Side chains at the interface of a helical minibinder

The starting design was a 75-residue minibinder whose two helices, joined by a short loop, lay against a largely helical surface of its target, a PARP alpha-helical domain-containing protein from Listeria. All structures and effects on binding described here came from computation rather than experiment.

Target sequence: MSLSNPRIPKGKVTLSDVKMELFYLDDIEEAAEEGSPYSKELEQLESHQKELEKHMTEIEKEQQKLANEKAALQAERQAIEDLKRDAEAEIEANKRAFEQEKMEIYLTITDFLWDESIDLAERIVHQTIDTRQIEVLPMLTEVIQKLPVAFDKLNVTTHPETLKALKEENTGTKYDWLLENIHWNFDMRLDYGEFTVEEEKEYFDYRITEIFQTLHKQNTERKILGGDKP

Starting design: MNLTREEREFLIAYLEKTAEVIDDISPDVLETLRENAEKAGATGTYTELIVNAVEPALRELKERTERMIAEAERS

The binder's first helix ran across target residues I105, I109, L113 and W114 toward Q218. Its loop rested on the target's Y206 and I211, and its second helix began beside E142 and continued over hydrophobic target residues including M139, F212, I124 and L120. Each trial made one mutation in the working design, the best variant up to that point.

The first trial, I22L, changed a first-helix isoleucine that rested on the target's L113. Predicted binding was weaker, and I22 was retained. The variant could not be placed reliably on the target, leaving no contacts to compare. Leucine branches one carbon farther from the backbone, so shape may have mattered more than size.

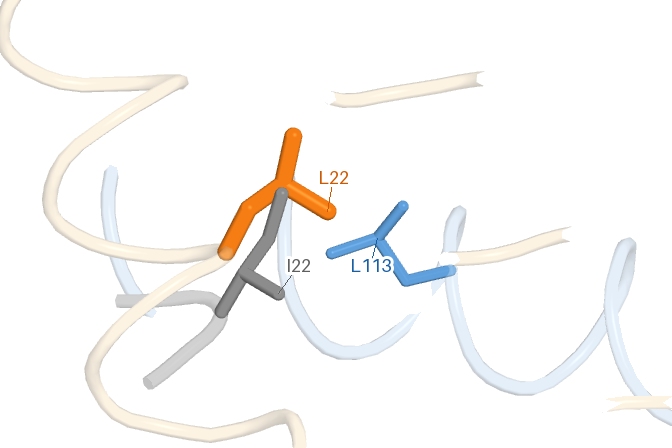
I22L beside target residue L113, with the old side chain in gray, the new one in orange and the target's residues in blue. Dashes in these pictures mark polar contacts in a single prediction; only those that persist from model to model count as bonds in the text.

Farther along that helix, T32W replaced a threonine that touched only the target's W114. The mutation was predicted to improve binding and entered the working design. The tryptophan kept W114 and also reached I118, L215, Q218, N219 and R222, although binder N36 lost its hydrogen bond to Q218. The broad indole ring probably filled a space between target helices that threonine could not span.

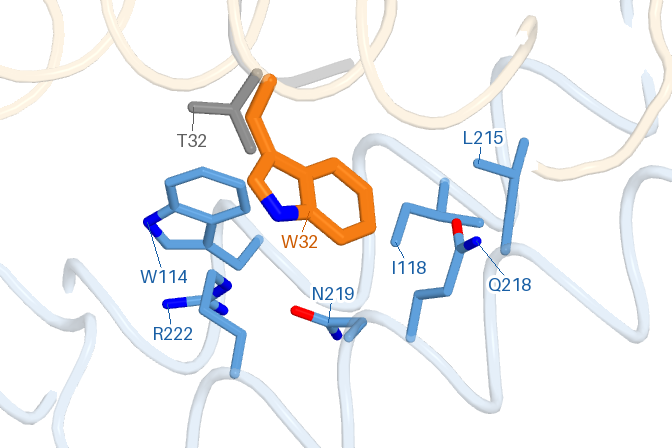
T32W with target residues W114, I118, L215, Q218, N219 and R222.

Next, I22V shortened the binder side chain facing the target's L113. This was predicted to be harmless but offered no gain, so I22 stayed. Valine only grazed L113, and binder A57 lost contact with L120. Valine shares isoleucine's branch at the beta carbon, which may explain why it was tolerated where leucine was not, though W32 was now present too.

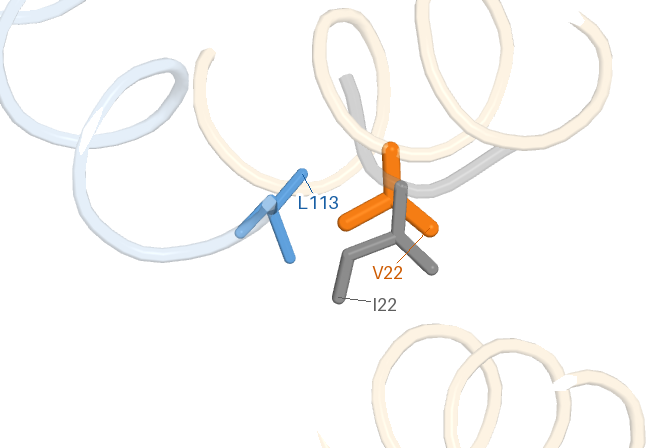
I22V beside target residue L113.

Near the start of the second helix, Y46Q replaced a tyrosine that contacted the target's I129, M139, I208 and I211 and hydrogen-bonded to the G193 backbone. Predicted binding was stronger, and Q46 was carried forward. Glutamine kept M139 and I208 and bonded to the Y206 backbone instead, while binder T43 gained a hydrogen bond to E142. A slimmer, flexible polar side chain may have let the neighboring loop settle more favorably.

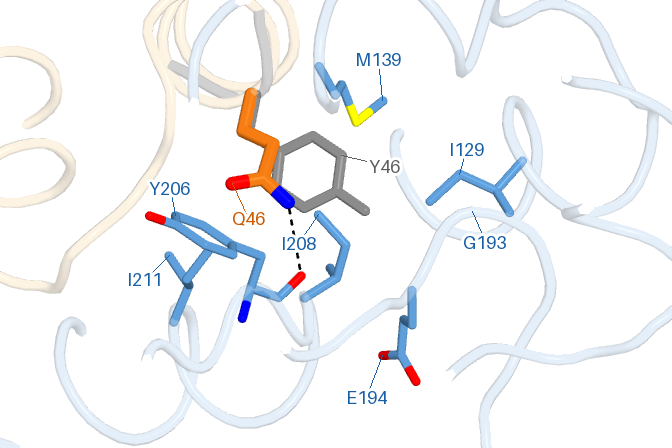
Y46Q among target residues I129, M139, G193, Y206, I208 and I211.

L33V altered the leucine next to W32, which by then made only glancing contact with the target's I118. The change was predicted to be helpful and joined W32 and Q46. Valine itself merely brushed L215, so its own contacts did not explain the gain. The binder may have shifted slightly: its Y14 and K17 now met I109 and its T18 met L113, while its V54 drew away from S117 and A121.

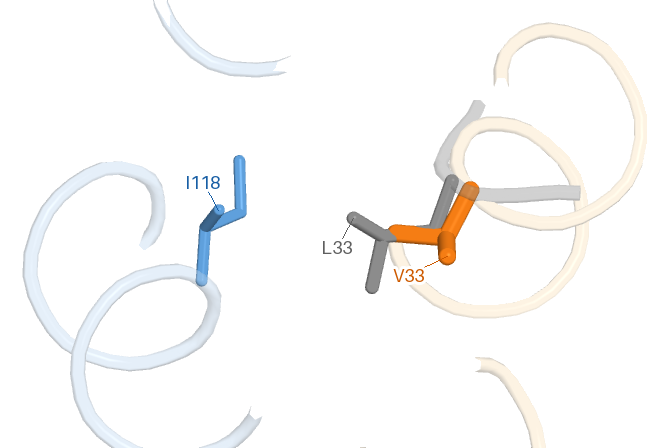
L33V near target residue I118.

One helical turn onward, N36Q lengthened an amide side chain lying against the target's Q218. Predicted binding was essentially unchanged, and N36 remained. Glutamine lay against the same residue, suggesting that the extra reach had little use.

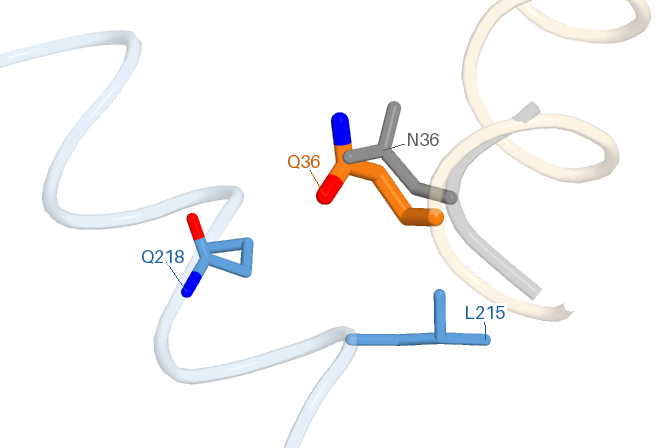
N36Q with target residues L215 and Q218.

On the second helix, R64Q removed an arginine that touched the target's L120 and sat near the similarly charged R123. The mutation was predicted to be neutral and was not kept. Glutamine had no consistent partner on the target, so relief of charge repulsion may have been offset by lost packing.

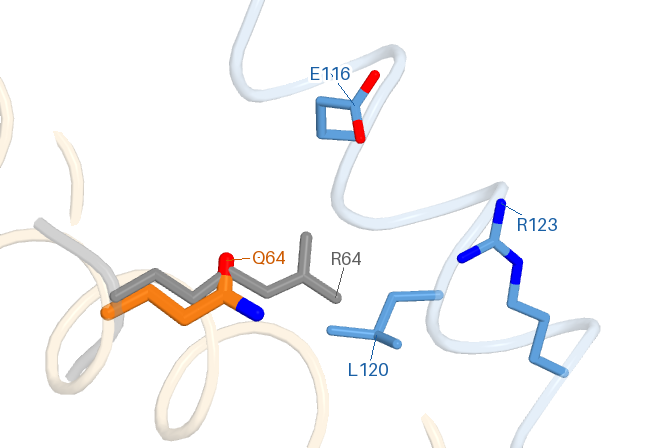
R64Q with target residues E116, L120 and R123.

Y14F took the hydroxyl from a first-helix tyrosine lying across the target's I105 and I109. It made little difference to predicted binding, and Y14 stayed. Phenylalanine held only I109, and binder K17 lost its contact there. Neither the hydroxyl nor the lost contacts appeared essential.

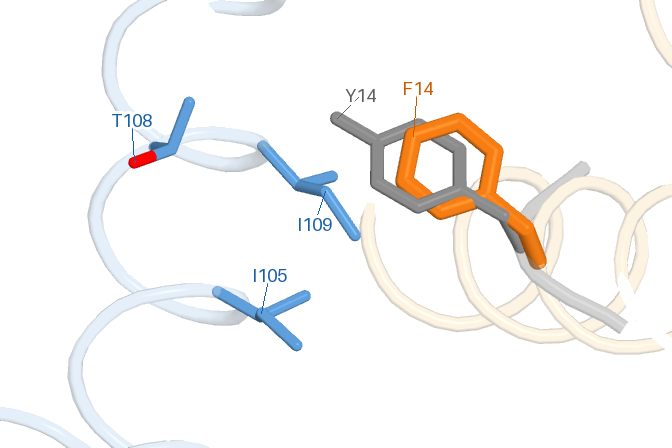
Y14F with target residues I105, T108 and I109.

E60Y put an aromatic ring in place of a second-helix glutamate that leaned on the target's L120. Binding was predicted to be about the same, so E60 was retained. Tyrosine also leaned on L120, while binder R64 moved away from both L120 and R123. The ring may simply have taken over surface that was already covered.

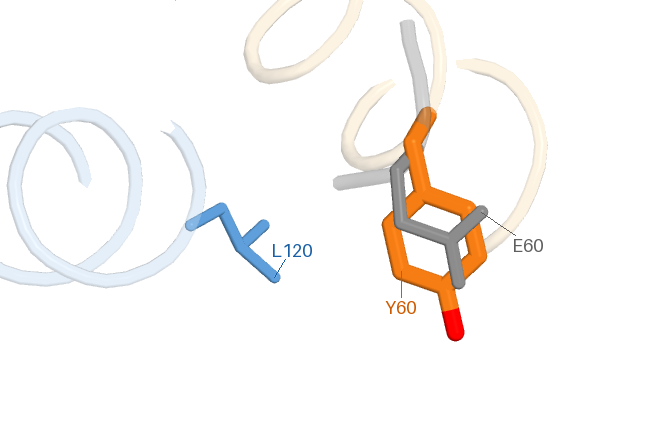
E60Y beside target residue L120.

Earlier in that helix, V54L enlarged a valine that scarcely reached the target's A121. The mutation was predicted to be harmless, without benefit, and was set aside. Leucine did settle against S117 and A121, but binder W32 lost I118, A57 lost S117 and R64 lost L120. Better local packing was apparently paid for elsewhere.

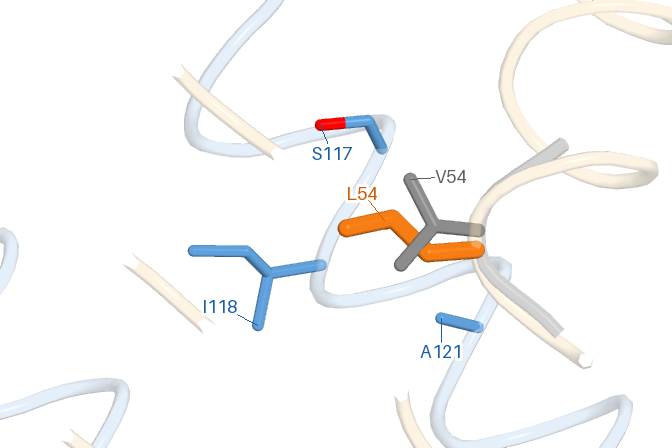
V54L with target residues S117, I118 and A121.

I50Q introduced an amide where a second-helix isoleucine sat against the target's F212. It was predicted to impair binding severely, and I50 was kept. No reliable bound arrangement emerged. The likely reason was the cost of burying a polar group on a hydrophobic surface with no partners for its hydrogen bonds.

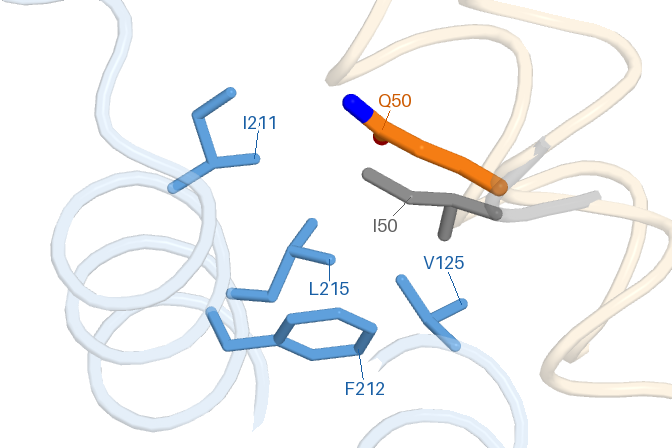
I50Q, overlaid on the working design's pose, with target residues V125, I211, F212 and L215.

At the head of the second helix, T45V changed a threonine that touched the target's M139 and hydrogen-bonded to E142 through both backbone and side chain. Predicted binding held steady, and T45 remained. Valine preserved the backbone bond and M139 and added P138, but the side-chain bond disappeared, as did the bond from binder T43. Extra hydrophobic contact plausibly balanced these losses.

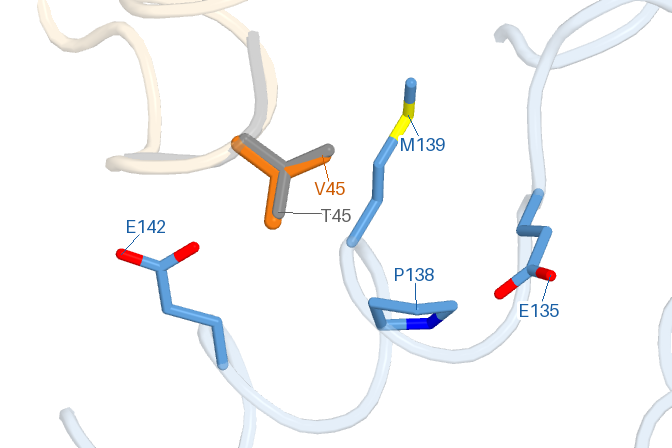
T45V with target residues E135, P138, M139 and E142.

In the loop, T43A trimmed a threonine that hydrogen-bonded to the target's E142 and rested on Y206. The predicted effect was negligible, and the working design kept T43. Alanine still touched Y206, now joined by binder Q46, but gave up E142. That hydrogen bond therefore seemed dispensable.

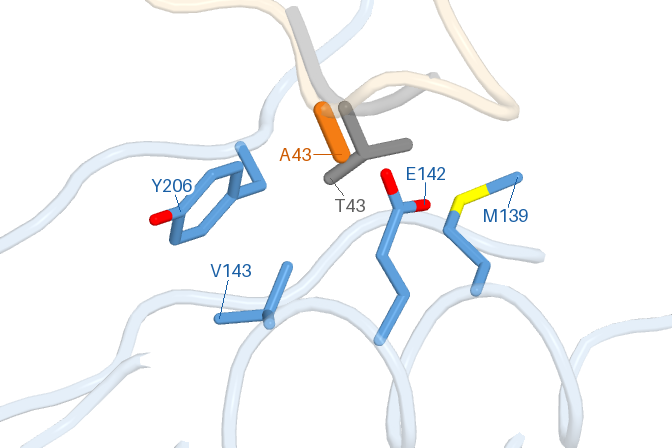
T43A with target residues M139, E142, V143 and Y206.

W32I exchanged the tryptophan stretching from the target's W114 and I118 across to L215, Q218, N219 and R222 for an aliphatic residue. The mutation was predicted to be harmful, so W32 stayed. Isoleucine reached only W114, just as threonine had. Together, these variants suggested that the site rewarded the ring's size and reach more than hydrophobicity alone.

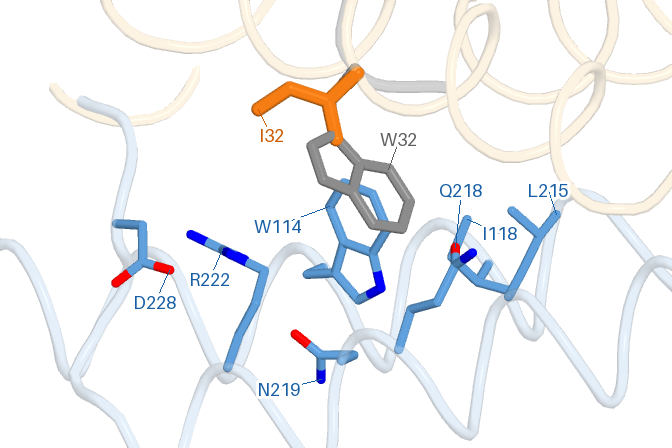
W32I with target residues W114, I118, L215, Q218, N219 and R222.

T45R placed a positive charge where the binder's threonine touched the target's M139 and bonded to the acidic E142. Predicted binding was neither stronger nor weaker, and T45 was retained. Arginine lay against P138 and M139 and kept the backbone bond, but showed no salt bridge to E142, and binder Q46 lost M139. The backbone bond, shared by threonine, valine and arginine, probably mattered more than side-chain identity.

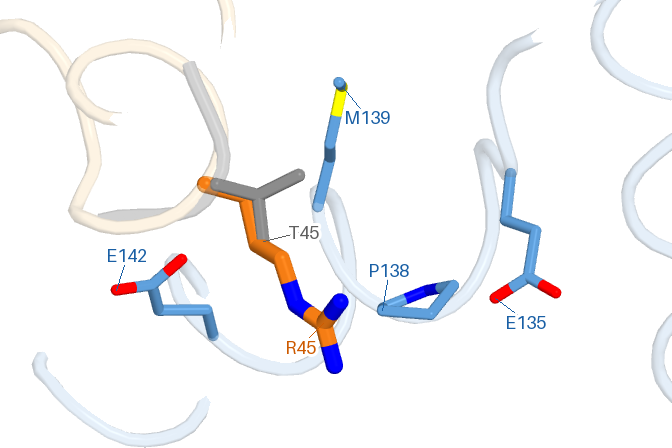
T45R with target residues E135, P138, M139 and E142.

The best design of the series carried T32W, Y46Q and L33V. Its predicted binding was far stronger than that of the starting design, and its interface was modelled with confidence.

Final design: MNLTREEREFLIAYLEKTAEVIDDISPDVLEWVRENAEKAGATGTQTELIVNAVEPALRELKERTERMIAEAERS

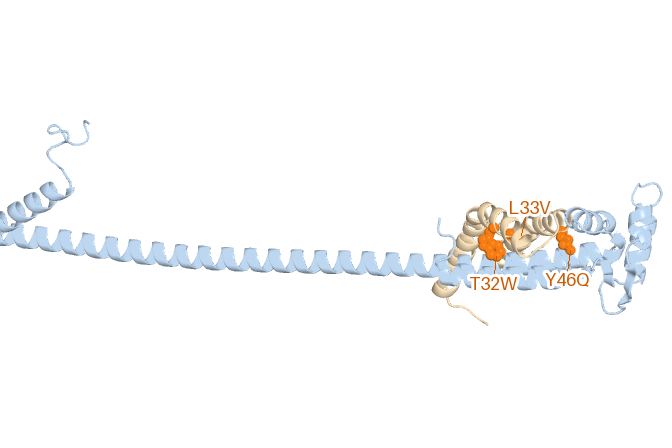
The final complex, with the target in pale blue, the binder in pale orange and the side chains changed by T32W, L33V and Y46Q as orange spheres.

Against this target, the predictions favor a largely hydrophobic binding face with a polar region around the loop. On the binder, they favor tryptophan at 32 to bridge the target helices bearing W114 and Q218, a hydrophobic residue such as isoleucine at 50 against F212, and a beta-branched residue at 22 against L113. Smaller side chains are preferred at 33, where valine outperformed leucine, and at 46, where glutamine can bond to the target's Y206 backbone. Binder positions 44 and 45 supply backbone hydrogen bonds to E142.

Binder positions 14, 36, 43, 45, 54, 60 and 64 accepted the substitutions tried without predicted gain. The changes the predictions argue against are leucine at 22, a small replacement for the ring at 32 and, most strongly, a polar residue such as glutamine at 50.